Interviewer: The target is a phage tail assembly protein from Neisseriaceae, or perhaps one domain of it, and the binder is a nanobody. What chemical problem does this site pose?

Designer: It mixes two demands. The surface is mostly helical and rich in glutamate, with a few arginines and glutamines, yet greasy and aromatic side chains sit among them. A binder has to cover the greasy parts without leaving the charged ones badly matched.

Interviewer: Here are the two sequences to start from.

Target sequence: MAQNEAQKLQENLGVNKVIELFCPVVLADGTRLESVTMRRAKVGDLRAVSHFEGEAAQEIAMLARLCRLVPEDLEDLDLCDYRQLQEFFRTCTEPPVAAGR

Starting nanobody: QVQLQESGGGLVQAGGSLRLSCAASEHSDSLSTMGWFRQAPGKEREFVAAIGVSLGTTYYADSVKGRFTISRDNAKRTQYLQMSSLKPEDTAVYYCAASRLPLDDFGPEDFDYWGQGTQVTVSS

A model of the two together, with the target as the first chain:
């Protein structure tokens, strides 16, 4: 199975989600970010962000980790795109859904 | 539009307990911070407690720390304020509030949506 096919299967099982940005951004290294791939959060991710003070800082750090970005990268996102990331993160307390859901 | 509905207010003797509830409409999926404010006669509306929707971080005014507990049931889109060891000074109208943004500071102007308020009266 090609790597691209495996990624699509993981997305269909709800393990990873590709989120297309309404408002693409240019990262500090000049890369144009048009979509992000988010993985599901695990308990270790909660520990990794627990030292930040406050909900906002912890959430930004969490979402950045799940996207394999740094918190500074997310600070330039349009709020409508940030909300897409929030919505995925909030589903992580539920089991992955069957493909096609 | 998001609608917030409080319940659970009433009359209680000092030292007693009450549990306030605030249910949010199905349009509330965009909310990031839920909170409670109160306003006593002759005073300005003041912050009581808040909870972050994503991570459950809780915040309390110094005047209620150790006596009040905020919690949230994400499945029911409902937040709760458990009030214990109530004092006559806690007498106020309590307002449920919500913001679309994750907040770390809690002025009334930072909240986008408000409930109608529920009266809590603590008798001595």
């Amino acid at each position: 199975m090609a790597q691209n096919e495996a990624q699509k299967l993981q997305e269909n099982l709800g393990v990873n989600k590709v989120i297309e940005l309404f408002c693409p951004v240019v990262l500090a290294d000049g890369t144009r970010l048009e979509s992000v791939t988010m993985r599901r959060a695990k308990v270790g991710d909660l520990r990794a962000v627990s030292h930040f003070e406050g909900e906002a800082a912890q959430e930004i750090a969490m979402l950045a980790r799940l996207c394999r970005l740094v918190p500074e990268d997310l600070e330039d996102l349009d709020l409508c795109d940030y909300r897409q990331l929030q919505e995925f993160f909030r589903t992580c307390t539920e089991p992955p859904v069957a493909a096609g859901r | 539009q998001v609608q917030l509905q409080e319940s659970g207010g009433g009359l209680v003797q000092a030292g007693g307990s009450l549990r306030l509830s605030c249910a949010a409409s199905e349009h509330s999926d965009s909310l990031s911070t839920m909170g409670w404010f109160r306003q006593a006669p002759g005073k300005e509306r003041e912050f009581v407690a808040a909870i972050g929707v994503s991570l459950g971080t809780t915040y309390y005014a110094d005047s209620v720390k150790g006596r009040f507990t905020i919690s949230r049931d994400n499945a029911k889109r409902t937040q709760y304020l458990q009030m214990s060891s109530l004092k006559p000074e806690d007498t106020a109208v309590y307002y449920c509030a919500a913001s679309r943004l994750p907040l770390d500071d809690f002025g009334p102007e930072d909240f986008d949506y408000w409930g109608q308020g529920t009266q809590v009266t603590v008798s001595s």

Designer: Residue numbers simply count along each chain, not by an antibody scheme. Everything here, structures and outcomes alike, is computed by a structural model: plausible, but not confirmed by any measurement. The model finds no position for the starting nanobody that it trusts, so its contacts can't be described. Each trial is compared with the reference, meaning the best design so far.

Interviewer: The first trial is L55F, in the second binding loop, CDR2. What does the nanobody's Leu55 touch?

Designer: Nothing that can be stated, since the starting design has no reliable placement. In silico, L55F outperforms it by a wide margin and becomes the reference. The nanobody's Phe55 now lies against the target's Glu55, Gln58, Glu59, Met62 and Phe89, and its backbone hydrogen-bonds to Glu55. A likely reason is that a large aromatic ring suits the greasy surface offered by Met62 and Phe89.

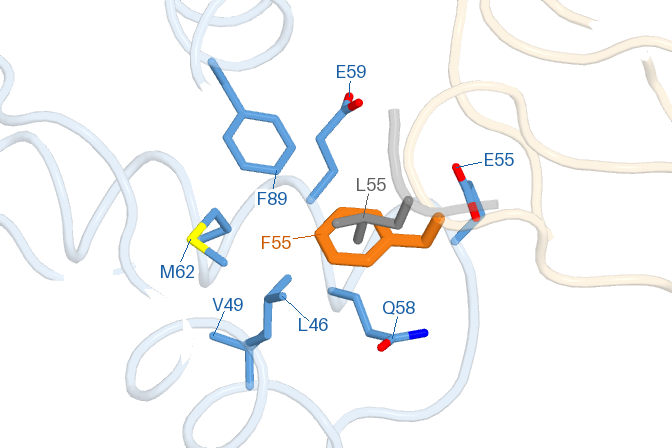
Close-up of L55F, with the old side chain in gray, the new one in orange and the target's Leu46, Val49, Glu55, Gln58, Glu59, Met62 and Phe89 in blue. Throughout, dashed lines are the polar contacts of just the one model drawn; a bond that most other predictions lack is treated as absent in the text.

Interviewer: Next comes F55A, at the same position. What is at stake?

Designer: The whole set of contacts just described: the ring against the target's Gln58, Glu59, Met62 and Phe89, plus packing and a backbone hydrogen bond at Glu55. F55A underperforms in silico by a wide margin, so Phe55 stays in the reference. The model can no longer place the nanobody reliably. Alanine is probably too small to cover the surface that the ring covers.

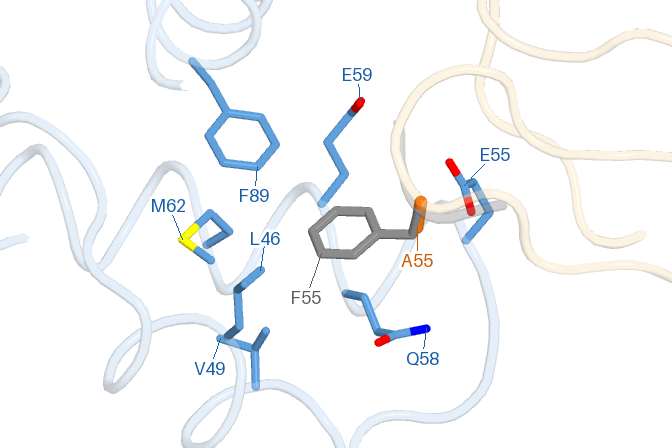
Close-up of F55A, laid onto the reference's pose, with the target's Leu46, Val49, Glu55, Gln58, Glu59, Met62 and Phe89.

Interviewer: R100P moves to the third loop, CDR3. What does Arg100 do there?

Designer: Its backbone hydrogen-bonds to the target's Arg83. With proline, the design performs on a par with the reference in silico, and the reference is kept. Pro100 has no lasting contact with the target, so that one hydrogen bond appears to matter little to the prediction.

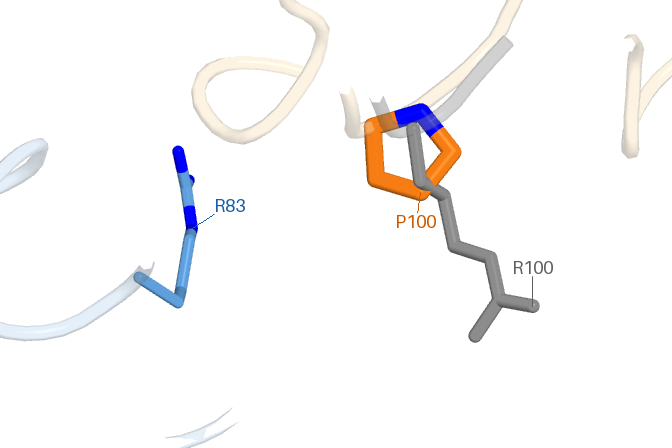
Close-up of R100P beside the target's Arg83.

Interviewer: Now a pair, S54F + D104W, one mutation in CDR2 and one in CDR3. What do the old residues touch?

Designer: The nanobody's Ser54 hydrogen-bonds to the target's Glu59 and Arg90, and through its backbone to Glu55. Asp104 rests on Gly54 and hydrogen-bonds to the backbone of Glu55 and Ala56.

The pair plainly outperforms the reference in silico and replaces it. Phe54 keeps the backbone bond to Glu55 and packs on Glu59, Phe89 and Arg90, while Trp104 packs on Ala56 and Ile60. In CDR1, Asp29 gains a salt bridge with the target's Arg83. Ser30 now hydrogen-bonds to Glu87 and Ser32 to Glu59, though Ser32 gives up Gln86 and Arg90, and Leu31 loses a backbone bond to Arg90. Two polar side chains give way to large aromatic ones, which probably cover more greasy surface, but this trial can't divide the credit between them.

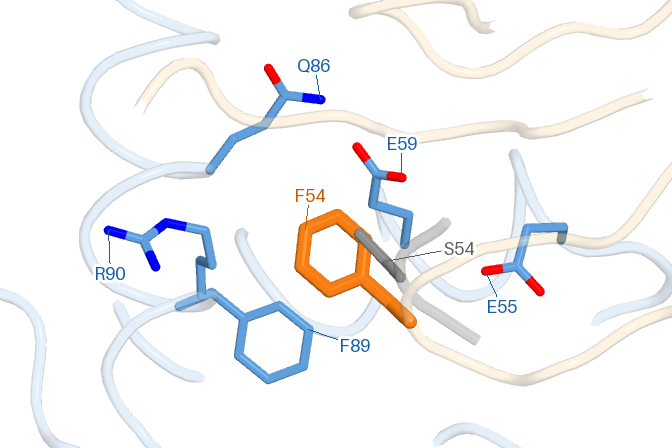
Close-up of S54F, from the trial of S54F + D104W, with the target's Glu55, Glu59, Gln86, Phe89 and Arg90.

Interviewer: Y59F removes a single hydroxyl, at the end of the CDR2 region. What is Tyr59 doing?

Designer: Its side chain hydrogen-bonds to the backbone of the target's Glu55 and packs against that same residue. Without the hydroxyl, the design falls far short of the reference in silico; it underperforms, and Tyr59 is retained. Phe59 holds no steady contact, although Ser30 picks up some with Arg83 and Gln86. Since phenylalanine keeps the ring and lacks only the hydroxyl, the lost hydrogen bond is the likely cause.

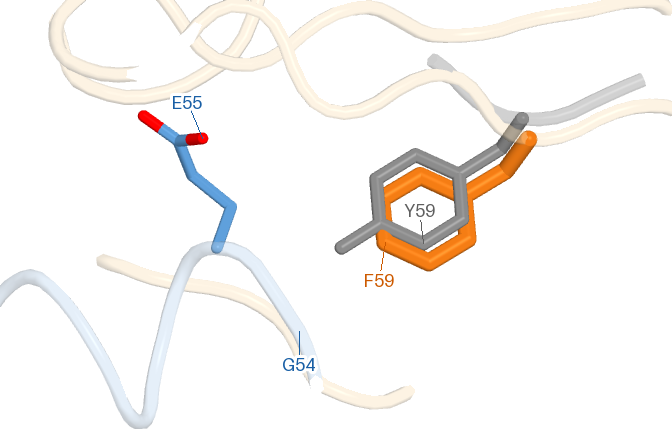
Close-up of Y59F with the target's Gly54 and Glu55.

Interviewer: S32Y, in CDR1, goes from small to large. What does Ser32 contribute?

Designer: A hydrogen bond to the target's Glu59. The tyrosine variant underperforms in silico, and heavily, so the reference is unchanged. No trustworthy placement remains. Tyrosine also carries a hydroxyl, so polarity alone doesn't explain the result; its much greater size may be the difficulty.

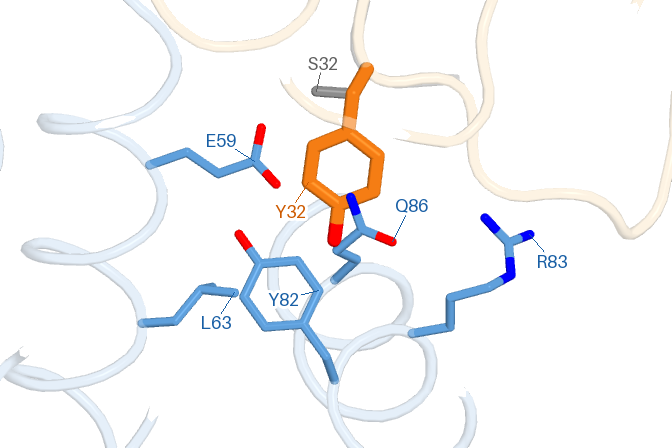
Close-up of S32Y, laid onto the reference's pose, with the target's Glu59, Leu63, Tyr82, Arg83 and Gln86.

Interviewer: Another pair: T57V + L103W, in CDR2 and CDR3. What are the two old residues touching?

Designer: Thr57 packs on the target's Glu55 and hydrogen-bonds to it through both side chain and backbone. Leu103 makes only marginal contact with Ala56.

Together the mutations plainly underperform in silico, and neither is carried forward. Val57 keeps the backbone bond and packs on Gly54 and Glu55, but can't replace the side-chain hydrogen bond. Trp103, despite its size, touches Ala56 no more than leucine does. New contacts from Ser32 to Gln86 and from Leu101 to Tyr82 don't make up the difference. Losing threonine's polar group may contribute, but the trial doesn't separate the two changes.

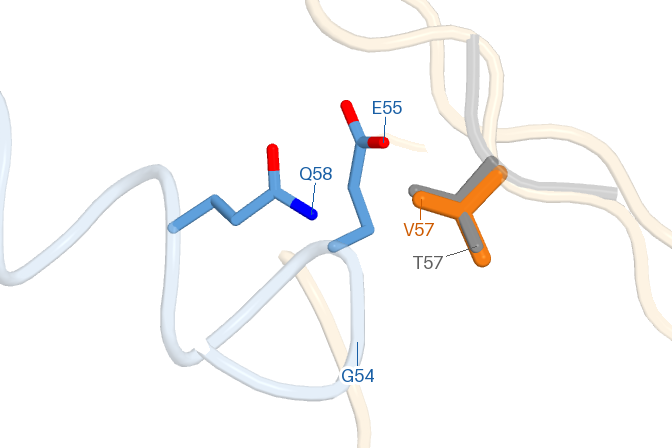
Close-up of T57V, from the trial of T57V + L103W, with the target's Gly54, Glu55 and Gln58.

Interviewer: F54L returns to CDR2 and swaps an aromatic side chain for a greasy one without a ring. What does Phe54 hold?

Designer: It packs on the target's Glu59, Phe89 and Arg90, with a backbone hydrogen bond to Glu55. Leucine plainly underperforms in silico, leaving Phe54 in the reference. Leu54 keeps everything except the packing on Arg90. The smaller side chain, with no ring, likely covers less of this patch.

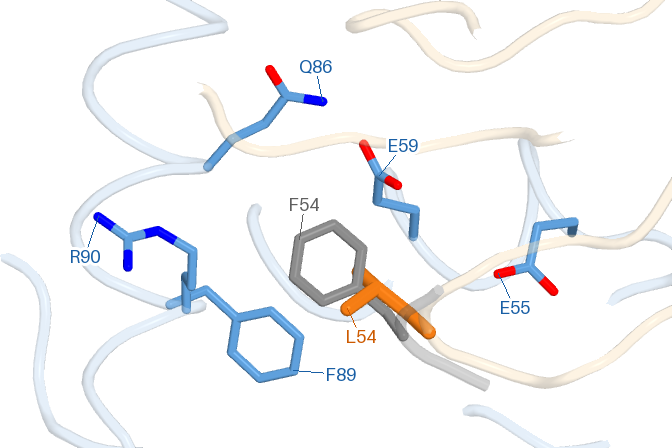
Close-up of F54L with the target's Glu55, Glu59, Gln86, Phe89 and Arg90.

Interviewer: F54D puts a negative charge at that same spot, near an arginine but also near glutamates. What happens to those contacts?

Designer: The starting point is the same: Phe54 against Glu59, Phe89 and Arg90. By a wide margin, F54D underperforms the reference in silico, and it is set aside. Asp54 does form a salt bridge with the target's Arg90, and still packs on Phe89. It also sits near Glu55 and Glu59, which carry the same charge. In CDR1, Asp29 loses its salt bridge with Arg83, and Ser30 and Ser32 lose their bonds to Glu87 and Glu59. Repulsion from the two glutamates probably outweighs the gain at Arg90.

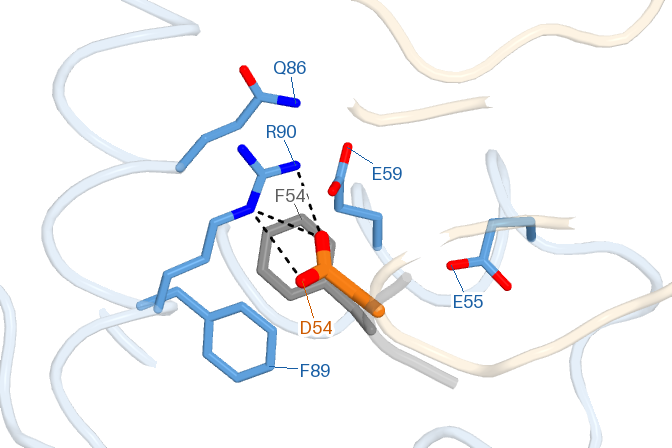
Close-up of F54D with the target's Glu55, Glu59, Gln86, Phe89 and Arg90.

Interviewer: G52P + F54W changes two CDR2 positions at once. What does Gly52 add to the picture?

Designer: Very little direct contact, just a light touch on the target's Glu55. Phe54 has the packing already described. The double mutant underperforms in silico by a large amount, and the reference stands. Neither new residue has a placement the model trusts. Both side chains are bulkier than the ones they replace, which may be the trouble, but this trial can't say which mutation does the harm.

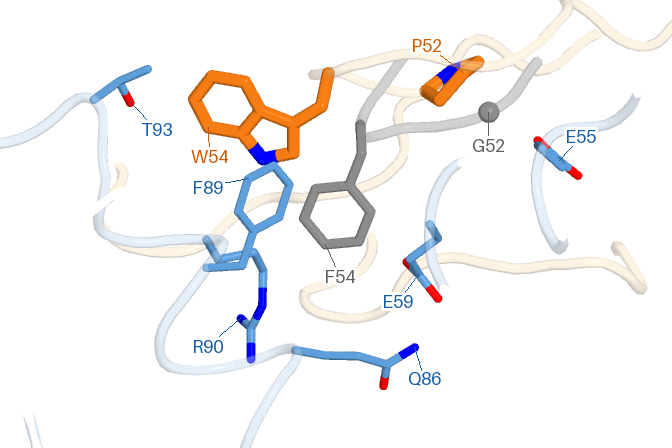
Close-up of G52P + F54W with the target's Glu55, Glu59, Gln86, Phe89, Arg90 and Thr93.

Interviewer: P102E goes back to CDR3. What does Pro102 rest on?

Designer: The target's Ala56, Glu59 and Tyr82. Glutamate there underperforms heavily in silico, so proline remains. The pose is lost. A new negative charge beside Glu59 is unlikely to help, though one variant can't show whether charge is the whole story.

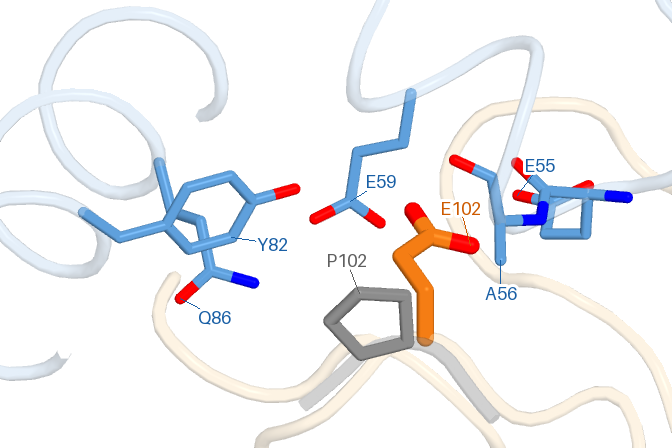
Close-up of P102E, laid onto the reference's pose, with the target's Glu55, Ala56, Glu59, Tyr82 and Gln86.

Interviewer: P102L tries the same position without any charge. Does the old contact set still apply?

Designer: Yes, Pro102 against Ala56, Glu59 and Tyr82. Leucine also trails the reference by a wide margin, underperforming in silico, and is not adopted. Again the model finds no dependable pose. Charge therefore can't be the full explanation at 102. The position seems to favor proline itself, for reasons the contacts don't reveal.

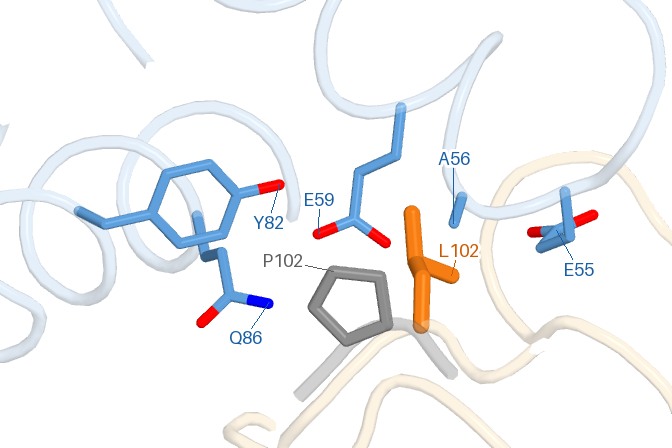
Close-up of P102L, laid onto the reference's pose, with the target's Glu55, Ala56, Glu59, Tyr82 and Gln86.

Interviewer: D29F replaces a charged CDR1 residue with an aromatic one. What is Asp29 paired with?

Designer: The target's Arg83, through a salt bridge. The phenylalanine variant plainly underperforms in silico, and Asp29 stays. Phe29 only grazes Arg83, Glu87 and Arg90. Neighboring Ser30 now packs on Gln86 and Glu87, and bonds to Glu87 through its backbone instead of its side chain. An uncharged ring can't replace the attraction between opposite charges, which probably accounts for the loss.

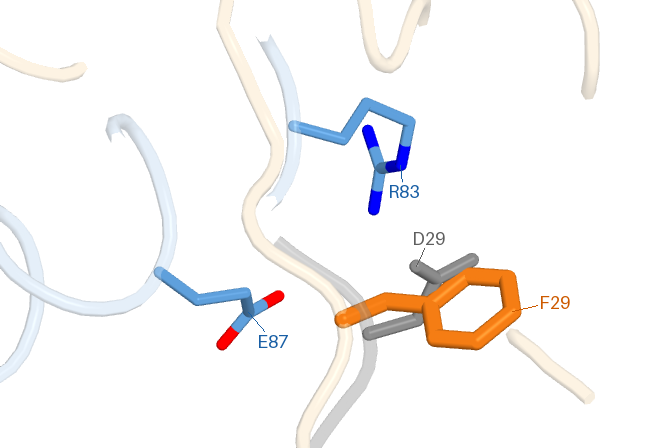
Close-up of D29F with the target's Arg83 and Glu87.

Interviewer: L103I is a subtle one, two greasy side chains of equal size but different shape. What does Leu103 touch in the reference?

Designer: Only the edge of the target's Ala56. Isoleucine plainly outperforms it in silico and is carried forward. Yet Ile103 touches Ala56 just as lightly, and Phe55 even loses its packing on the target's Leu46. The contacts don't explain the improvement.

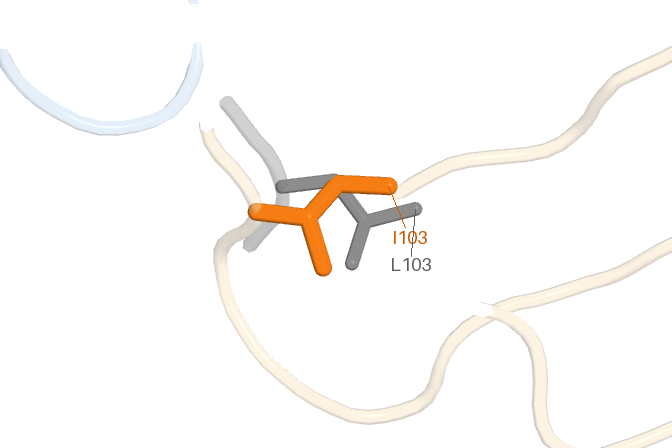
Close-up of L103I, with no target residue near enough to be drawn.

Interviewer: G52A adds the smallest possible side chain to Gly52. What is there to disturb?

Designer: Only that faint contact with the target's Glu55. Even so, the alanine variant underperforms in silico by a wide margin, and glycine is kept. The model loses its reliable pose. There may be no room for any side chain here, even a methyl group.

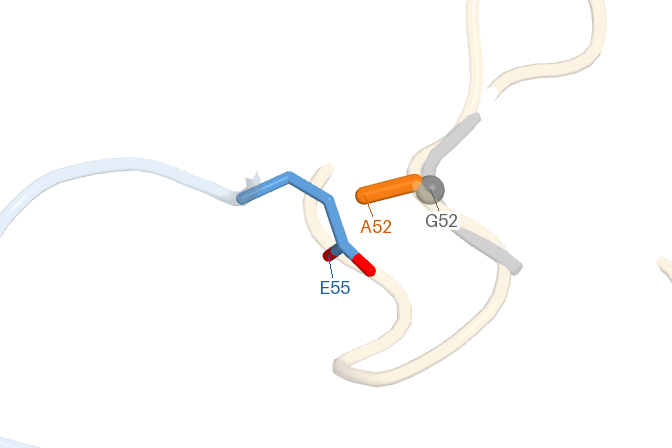
Close-up of G52A, laid onto the reference's pose, with the target's Glu55.

Interviewer: And G52S, which is small but polar?

Designer: Gly52 has the same light touch on Glu55 to lose. Serine underperforms just as severely in silico, so the reference doesn't change, and once more no pose can be trusted. A hydroxyl brings no rescue, which fits the idea that size, more than polarity, is the issue.

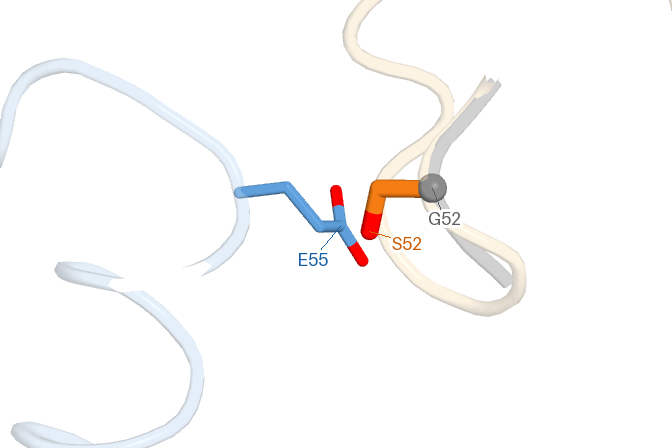
Close-up of G52S, laid onto the reference's pose, with the target's Glu55.

Interviewer: L31T makes a greasy CDR1 residue polar. Does Leu31 touch the target?

Designer: Not in any lasting way. Threonine matches the reference in silico, neither outperforming nor underperforming it, and Leu31 is kept. Thr31 has no steady contact either, so a neutral result is unsurprising.

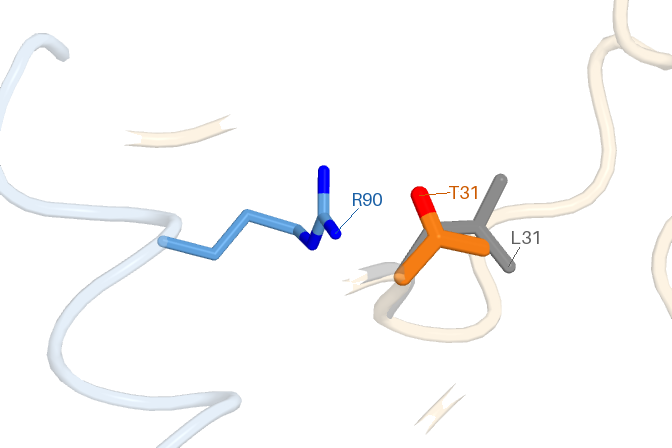
Close-up of L31T beside the target's Arg90.

Interviewer: That closes the trials. Which design stands as the overall best?

Designer: The one from the L103I trial, which carries L55F, S54F, D104W and L103I. It outperforms the starting design by a wide margin in silico, and the model has moderate confidence in its interface.

Final nanobody: QVQLQESGGGLVQAGGSLRLSCAASEHSDSLSTMGWFRQAPGKEREFVAAIGVFFGTTYYADSVKGRFTISRDNAKRTQYLQMSSLKPEDTAVYYCAASRLPIWDFGPEDFDYWGQGTQVTVSS

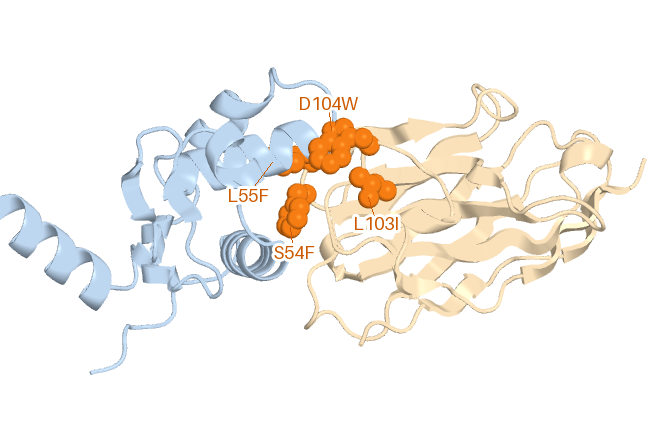
The whole final complex, target in pale blue and nanobody in pale orange, with the side chains that differ from the start as orange spheres.

Interviewer: What, then, does this target want from a binder?

Designer: The predictions favor an aromatic center in CDR2. Phe55 covers the greasy patch around the target's Val49, Met62 and Phe89, where leucine and alanine both do worse. Phe54 beside it does better than leucine or aspartate; tryptophan is tried only alongside G52P, so it remains an open question.

Around that center, precise polar contacts matter. Tyr59 needs its hydroxyl for the backbone of the target's Glu55. Thr57 probably helps by bonding to Glu55, though it is tested only together with L103W. In CDR1, an acidic residue at 29 suits Arg83, and a small polar one at 32 suits Glu59.

In CDR3, proline at 102 is favored over both glutamate and leucine. Trp104 packs well on Ala56 and Ile60, but its benefit is never separated from that of Phe54. Isoleucine at 103 helps for no visible reason.

What to avoid is any side chain at 52, where glycine alone holds up, and new negative charge near Glu55 and Glu59, even with Arg90 in reach. Positions 31 and 100 look more forgiving, each on the evidence of a single mutation.